Scientist: The target is a YhcH/YjgK/YiaL family protein from Peptostreptococcaceae. Its site spans several strands and nearby loops, and the binder is a 72-residue helical minibinder.

Target sequence: MIYNKFSYKKFEEEFLQKIFEFLEKNDVSKFENGRYDIDKDNLFLNIATYNTTTPENRVWEAHKEYIDVHMMIKGKEKMCTAFIENVNITEYHEDSDYVEISDIKGDISQIVLNEGEYLVCYPQDVHKTACIVEKEEEVKKAIFKVRV

Starting binder: GERRRKEEEFRRLVDEAERLAERAARRGRPEMARKLRRAVNLFINDPLDDDTLDEAIRELQELIDEARRAGL

Backbone model:
Amino acid sequence: MIYNKFSYKKFEEEFLQKIFEFLEKNDVSKFENGRYDIDKDNLFLNIATYNTTTPENRVWEAHKEYIDVHMMIKGKEKMCTAFIENVNITEYHEDSDYVEISDIKGDISQIVLNEGEYLVCYPQDVHKTACIVEKEEEVKKAIFKVRV
Amino acid sequence: GERRRKEEEFRRLVDEAERLAERAARRGRPEMARKLRRAVNLFINDPLDDDTLDEAIRELQELIDEARRAGL
């Protein structure tokens, strides 16, 4: 898991350098919701707009085939995290690359993700997204998907 | 445009599904709550082109109708 800002221009992974170069050329704040291919299925971008909600309304998830890079375009959300060995997995949904999780066996961590910040979730990084920080708010989010 | 109207309807369905999920959880129906919440999570995180937006609206409406028929 990596929590940082693109503006610091310090990238631990080559895919972060690629994402930064894309962000320099494209103002994603002006993108409509949807999928945008950067390198076909190897690197693509999802733009989503939604309201944050209570943690009880959100589900835990993980992905096997992709690394997620979550970046807030507008607003902020709380992301809860846990390691894959500390969760109970119900099922893997191959068609959506979705690891379904019934509950967490240990401690969780929380990150408030603000505008311009990003969080990298590798396959072992179980996460719950779109949780309120202080109150419900509308947010706009970029989710980059990087093929493992 | 039509895309924007569909997105607004999808957001309204998400809000309804979340309300029904909370109600289902309070009334001892955790499987229905999980089903509604999983559907919302799938569609929020994998944003929708025109074809998948139509499918998301239809599927979410079906789950909402199922929950309402169950008395929620």
């Amino acid at each position: 898991m990596i929590y940082n800002k693109f503006s610091y221009k310090k990238f631990e992974e080559e895919f972060l350098q690629k994402i930064f170069e894309f962000l320099e050329k494209n103002d994603v704040s002006k993108f409509e919701n949807g999928r945008y291919d950067i390198d076909k299925d190897n690197l693509f971008l999802n733009i989503a707009t939604y309201n944050t909600t209570t943690p009880e309304n959100r589900v835990w998830e993980a992905h096997k085939e992709y690394i997620d890079v979550h970046m807030m375009i507008k607003g902020k959300e709380k992301m809860c995290t846990a390691f894959i060995e500390n969760v109970n997995i119900t099922e893997y949904h191959e068609d959506s690359d979705y690891v379904e999780i019934s509950d967490i066996k240990g401690d969780i961590s929380q990150i408030v993700l603000n505008e311009g910040e990003y969080l990298v979730c590798y396959p072992q990084d179980v996460h719950k997204t779109a949780c309120i920080v202080e109150k419900e708010e509308e947010v706009k989010k970029a989710i980059f998907k990087v093929r493992v | 445009g039509e895309r924007r109207r569909k997105e607004e309807e999808f957001r309204r369905l998400v809000d309804e599904a979340e309300r029904l999920a909370e109600r289902a959880a309070r009334r001892g129906r955790p499987e229905m709550a999980r089903k509604l919440r999983r559907a919302v999570n799938l569609f929020i995180n994998d944003p929708l082109d025109d074809d998948t937006l139509d499918e998301a609206i239809r599927e979410l409406q079906e789950l909402i109708d199922e929950a309402r028929r169950a008395g929620l």

Colleague: The binder meets that site with its first two helices and the loop after them. Every structure and change in binding here is a computational prediction, not an observation.

Scientist: What about lysine in place of Arg11 on helix 1 and methionine in place of Leu42 on helix 2? Arg11 forms a salt bridge with target Glu138, and Leu42 grazes target Ser96.

Colleague: The pair is predicted to be harmless but no help, so the starting binder remains the working design. Lys11 keeps the salt bridge, probably because it keeps the charge, and Met42 finds no steady partner.

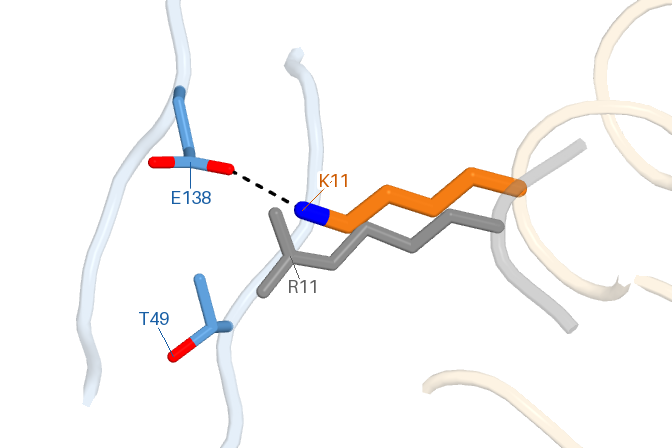
Lysine in place of Arg11 near target Glu138, with the old side chain gray, the new one orange and target residues blue. Dashes in these pictures mark polar contacts in a single prediction; the description keeps to bonds found in a majority of the models.

Scientist: And tyrosine in place of Arg38 on helix 2? The arginine hydrogen-bonds to target His93, lies against Tyr98 and pairs with Glu100.

Colleague: Predicted binding is about the same, and the mutation is not kept. Tyr38 retains only the Tyr98 contact, suggesting that the two polar links add little.

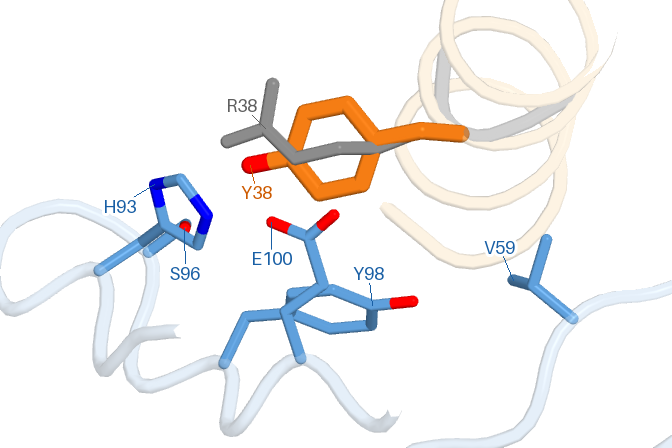
Tyrosine in place of Arg38, near target His93, Tyr98 and Glu100.

Scientist: Glu18 on helix 1 rests against target Thr53 and Asn57. What does histidine in its place do?

Colleague: It is computed to be neutral and is set aside. His18 touches the same two residues, apparently offering nothing new.

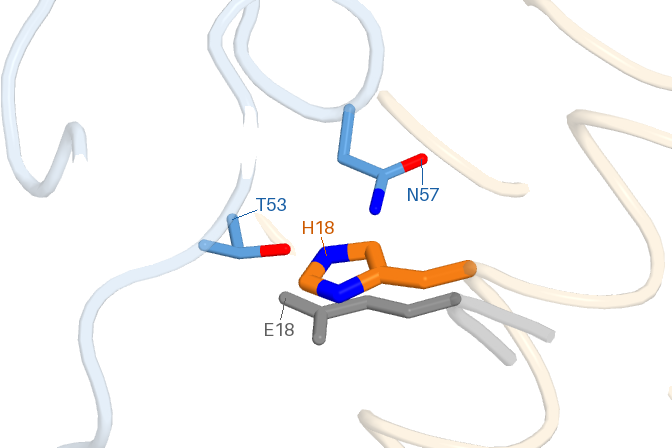
Histidine in place of Glu18, beside target Thr53 and Asn57.

Scientist: How about leucine in place of Arg37 and tyrosine in place of Leu42, both on helix 2? Arg37 touches target Glu56 and Asn57, hydrogen-bonding to Asn57 and the Glu56 backbone, while Leu42 grazes Ser96.

Colleague: The variant performs about equally in silico, so the working design stands. Leu37 loses both bonds but still touches Asn57, and Tyr42 settles against Ser96. Either those bonds matter little or the mutations offset each other.

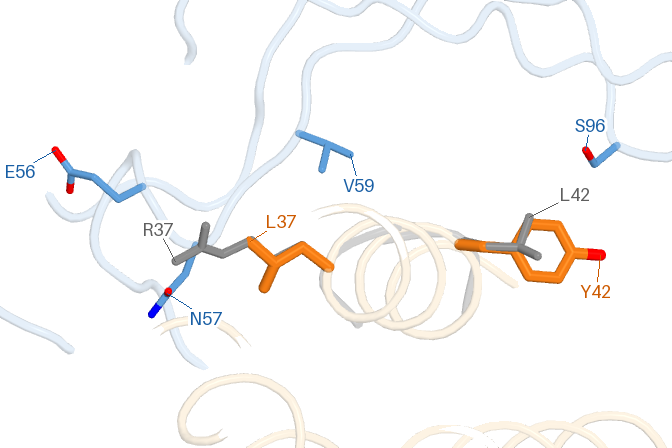
Leucine and tyrosine in place of Arg37 and Leu42, near target Glu56, Asn57 and Ser96.

Scientist: What of tyrosine in place of Glu18, against target Thr53 and Asn57?

Colleague: It is predicted to bind better and becomes the working design. Tyr18 keeps both contacts and adds a hydrogen bond to target Arg58. Its ring probably holds the hydroxyl out to a partner that glutamate and histidine miss.

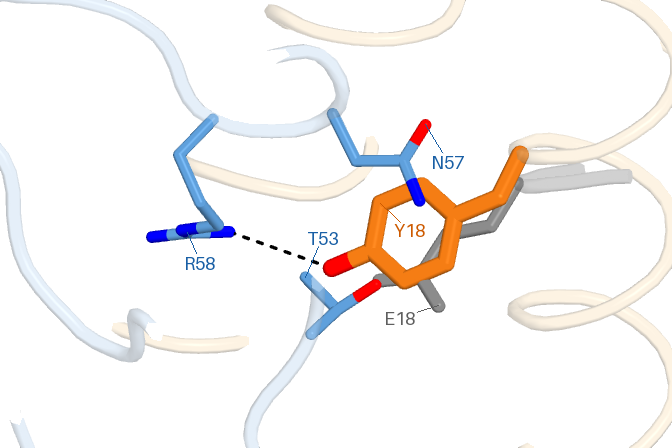
Tyrosine in place of Glu18, with target Thr53, Asn57 and Arg58.

Scientist: And lysine in place of both Arg38 and Leu42? In this design Arg38 bonds to target His93 and leans on Tyr98, while Leu42 brushes Ser96.

Colleague: Predicted binding is essentially unchanged, and neither is retained. Lys38 trades those partners for a salt bridge with target Glu100, perhaps an even exchange. Lys42 makes no lasting contact.

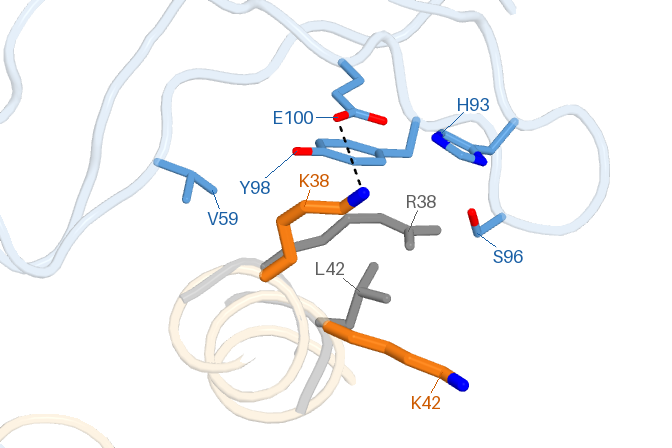
Lysines in place of Arg38 and Leu42, near target His93, Ser96, Tyr98 and Glu100.

Scientist: What about glutamate in place of Asp15 on helix 1, with glycine in place of Pro47 in the loop? Asp15 sits near the like charge of target Glu136, and Pro47 lies against target Gly34, Arg35 and Asn46.

Colleague: This variant far outperforms the working design in silico, and both mutations carry forward. Gly47 makes a backbone-to-backbone hydrogen bond with Gly34, and binder Arg3 bonds to the target's Asn33 backbone. Glu15 still faces Glu136. Glycine has the flexibility and backbone NH that proline lacks, which may suit the target strand, but neither mutation is tested alone.

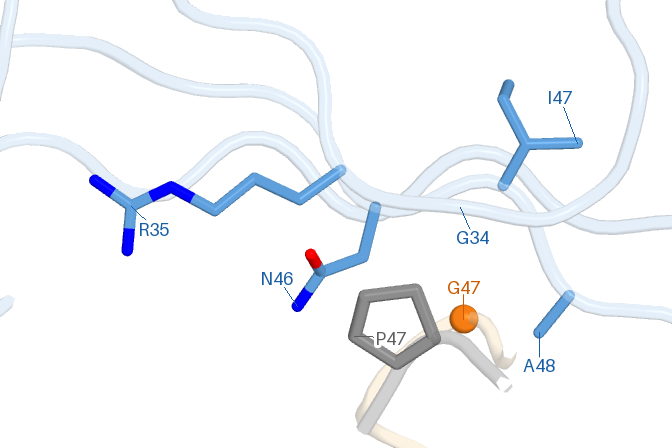
Glycine in place of Pro47, beside target Gly34, Arg35 and Asn46.

Scientist: Take phenylalanine in place of Arg37 and tyrosine in place of Leu42. Arg37 now bonds to the target's Glu56 backbone and touches Asn57, and Leu42 skims Ser96.

Colleague: The pair is computed to be highly unfavorable. Phe37 lies against target Asn57 and Arg58, and Tyr42 against His93, Ser96 and Tyr98. However, binder Arg38 loses its bond to His93, and Gly47 its bond to Gly34. Two added rings may push the binder out of position.

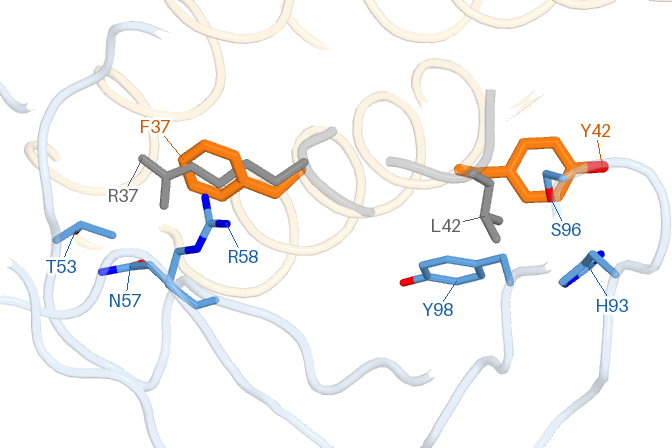
Phenylalanine and tyrosine in place of Arg37 and Leu42 near target Asn57, Arg58 and Tyr98, with the old binder laid onto the new pose.

Scientist: And phenylalanine in place of Arg37 alone, by target Glu56 and Asn57?

Colleague: It is predicted to bind worse. Phe37 touches target Asn57 and Val59 without bonding to Glu56. Since the earlier leucine variant tolerates losing that bond, the ring's shape may be the trouble.

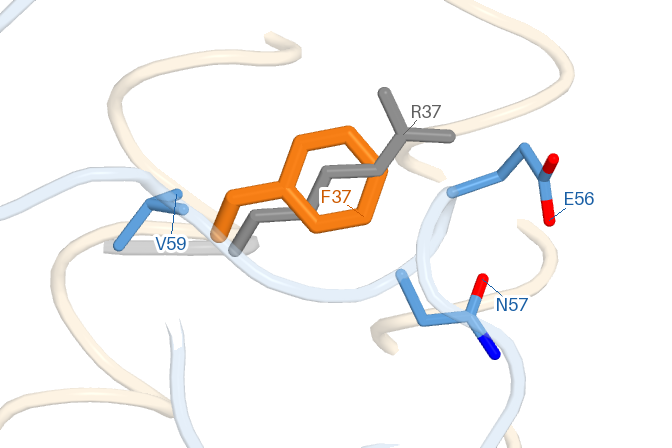
Phenylalanine in place of Arg37, near target Glu56, Asn57 and Val59.

Scientist: Suppose phenylalanine in place of Arg37 comes with tyrosine in place of Gly47. The old residues bond to the backbones of target Glu56 and Gly34.

Colleague: That underperforms badly in silico. No reliable bound arrangement emerges, so its contacts are unknown. Tyrosine may crowd the close approach that glycine allows, adding to the phenylalanine's cost.

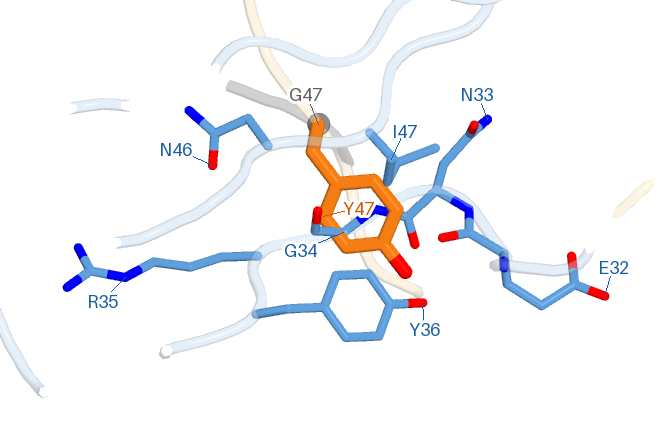
Tyrosine in place of Gly47 near target Gly34 and Arg35, with the variant laid onto the earlier design's pose.

Scientist: What about leucine in place of Arg11 and alanine in place of Val40? Arg11 pairs with target Glu138, and Val40 on helix 2 just reaches target Arg58.

Colleague: Together they are predicted to be very harmful. Leu11 touches target Tyr50 instead, Ala40 has no stable contact, and binder Asn41 and Asn45 both lose hydrogen bonds to target Glu61. The lost charge, the smaller side chain at 40 or both could be responsible.

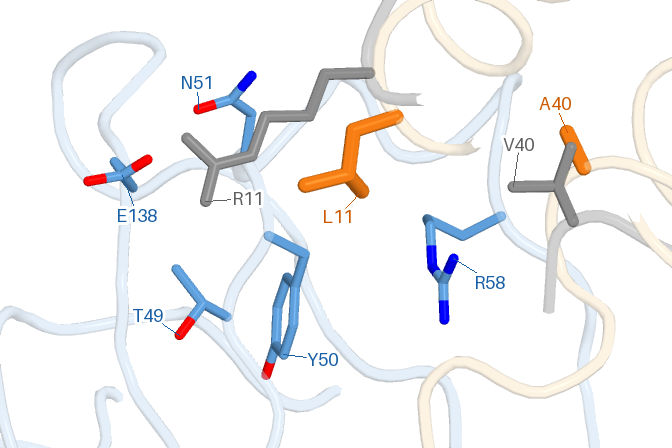
Leucine and alanine in place of Arg11 and Val40, near target Tyr50, Arg58 and Glu138.

Scientist: In the loop, what of phenylalanine in place of both Leu48 and Asp49? Each lightly touches target Asn33 and Gly34, and Leu48 also brushes Ile47.

Colleague: That is computed to be unfavorable. Phe48 rests on Asn33 and Phe49 on target Arg35, but these contacts do not explain the decline.

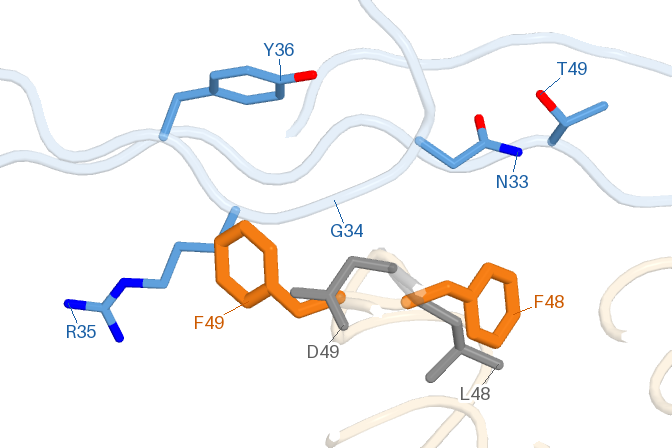
Phenylalanines in place of Leu48 and Asp49, near target Asn33, Gly34 and Arg35.

Scientist: How does tyrosine in place of Arg38 fare in this working design, where the arginine engages target His93, Tyr98 and Glu100?

Colleague: It is again predicted to be harmless, and is not adopted. Tyr38 lies against His93 and Tyr98, so ring packing may make up for the lost polar links.

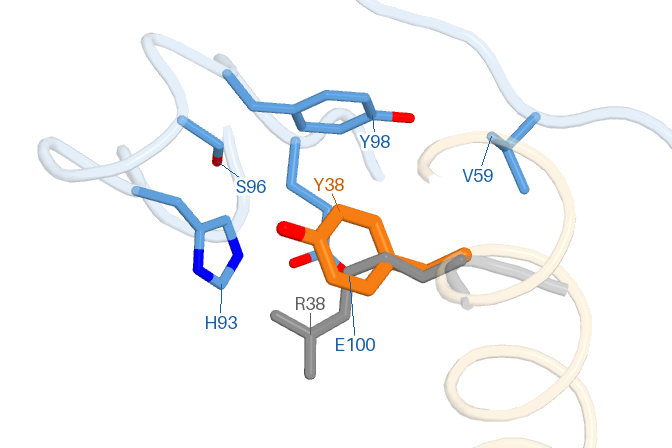
Tyrosine in place of Arg38, beside target His93, Tyr98 and Glu100.

Scientist: And that same mutation with glutamine in place of Tyr18, which touches target Thr53 and Asn57 and bonds to Arg58?

Colleague: This variant is predicted to bind worse. Gln18 keeps both neighbors but loses the Arg58 bond, while Tyr38 adds one to target Ser96. Because Tyr38 alone is neutral, losing Tyr18 is the likely cause.

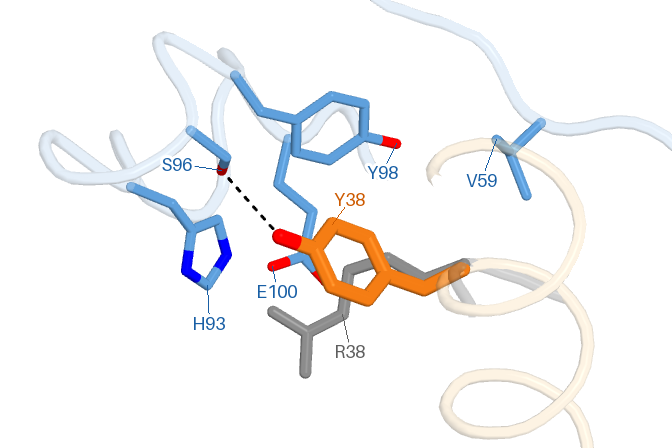
Tyrosine in place of Arg38, with target His93, Ser96 and Tyr98.

Scientist: On helix 2, what about aspartate in place of Val40 and phenylalanine in place of Ile44? Val40 grazes target Arg58, and Ile44 sits on target Tyr50.

Colleague: The variant greatly underperforms in silico. Asp40 forms a salt bridge with Arg58, and Phe44 touches target Ala48 and Tyr50, yet binder Arg3, Arg38 and Gly47 all lose hydrogen bonds. The local gains may come at the expense of the wider fit, and neither mutation can be singled out.

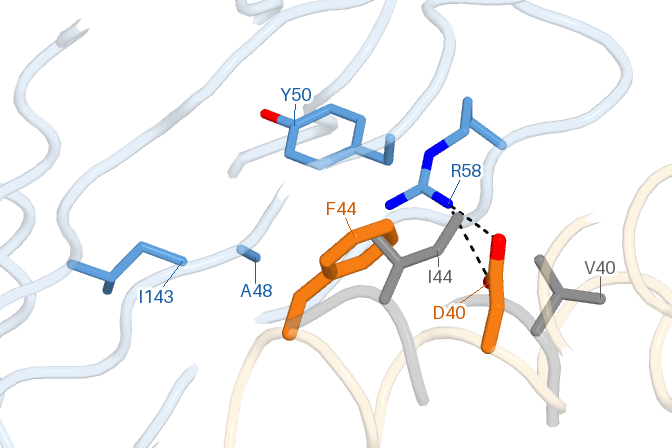
Aspartate and phenylalanine in place of Val40 and Ile44, near target Ala48, Tyr50 and Arg58.

Scientist: Consider lysine in place of Tyr18 and alanine in place of Arg38. Tyr18 meets target Thr53, Asn57 and Arg58, and Arg38 meets His93, Tyr98 and Glu100.

Colleague: Binding is predicted to be far worse, with no trustworthy placement to read contacts from. Lysine might repel Arg58, and alanine might be too short to reach Tyr98.

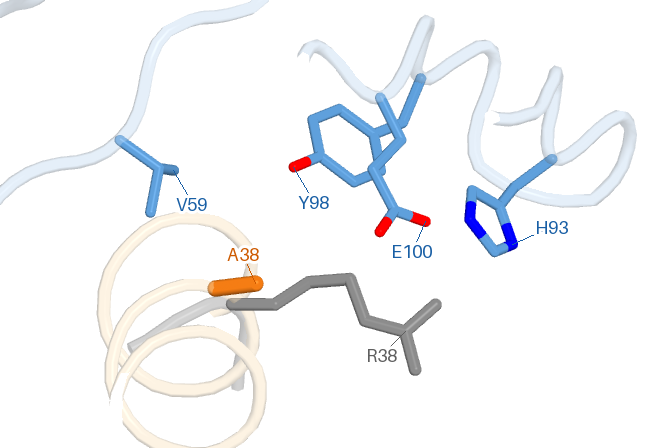
Alanine in place of Arg38, near target His93, Tyr98 and Glu100.

Scientist: What does isoleucine in place of Arg34 do? This helix 2 arginine now only brushes target Glu100.

Colleague: It is computed to be neutral and is left out. Ile34 has no steady partner, so the position seems peripheral.

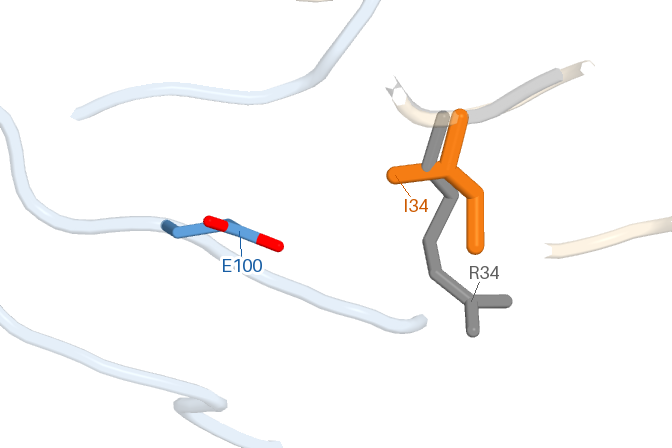
Isoleucine in place of Arg34, near target Glu100.

Scientist: And leucine in place of Val40, with its light touch on target Arg58?

Colleague: That mutation is predicted to be severely harmful. Leu40 presses against target Tyr50 and Arg58, while binder Tyr18 loses its Arg58 bond and Asn41 its contact with target Val59. The longer side chain probably crowds a tight spot.

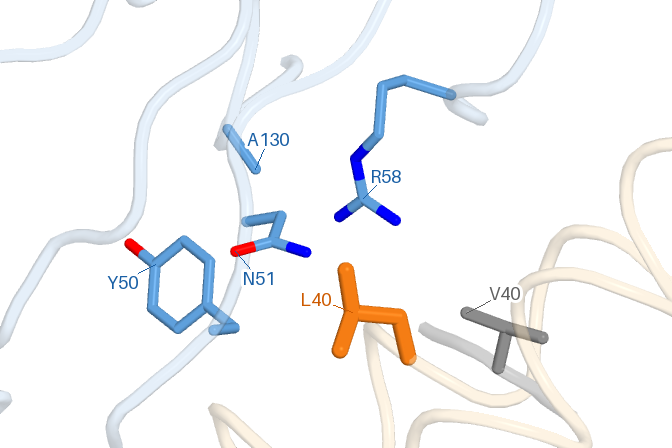
Leucine in place of Val40, beside target Tyr50 and Arg58.

Scientist: What about lysine in place of Arg38 and arginine in place of Asn45, both on helix 2? Arg38 engages target His93, Tyr98 and Glu100. Asn45 bonds to target Glu61, touches Ile143 and bonds through its backbone to Asn46.

Colleague: The variant roughly matches the working design in silico and is not kept. Lys38 retains Tyr98 and Glu100, while Arg45 forms a salt bridge with Glu61 and bonds to the target's Ser96 backbone. These links plausibly replace the old ones.

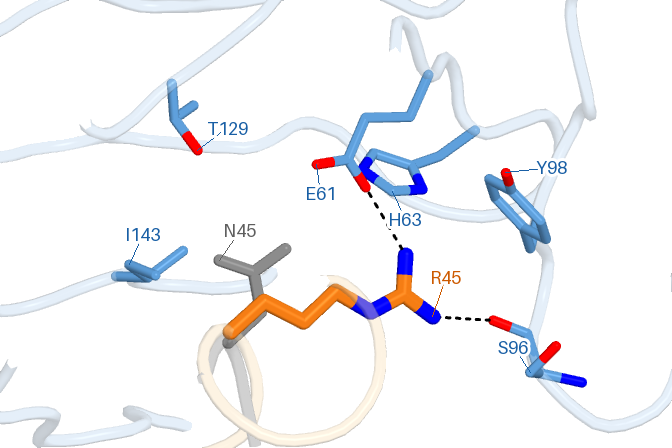
Arginine in place of Asn45, near target Glu61, Ser96 and Ile143.

Scientist: Which design comes out best overall?

Colleague: The one with glutamate in place of Asp15, tyrosine in place of Glu18 and glycine in place of Pro47. It is predicted to bind far better than the start, with a confidently modelled interface.

Final binder: GERRRKEEEFRRLVEEAYRLAERAARRGRPEMARKLRRAVNLFINDGLDDDTLDEAIRELQELIDEARRAGL

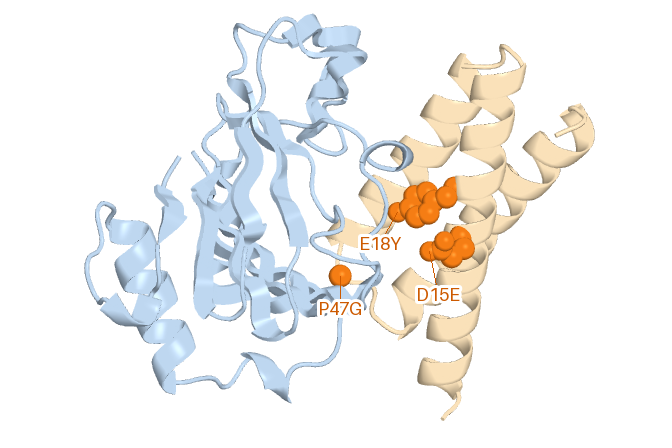
The final complex, with the target pale blue, the binder pale orange and the changed side chains as orange spheres.

Scientist: So what does this target want from a binder?

Colleague: The predictions favor tyrosine at binder position 18, reaching target Arg58, and glycine at 47, bonding to target Gly34, though the glycine's gain is seen only alongside Glu15. They favor keeping compact Val40, Ile44 against target Tyr50, polar side chains at 41 and 45 for target Glu61, and probably a positive charge at 11 for target Glu138. Position 38 accepts arginine, lysine or tyrosine, while 34 and 42 seem to contribute little.

They disfavor leucine at 40, phenylalanine at 37, glutamine in place of Tyr18 and, in the combinations tried, aromatic rings at 47 to 49. Added bulk tends to be unfavorable here when it costs hydrogen bonds elsewhere in the interface.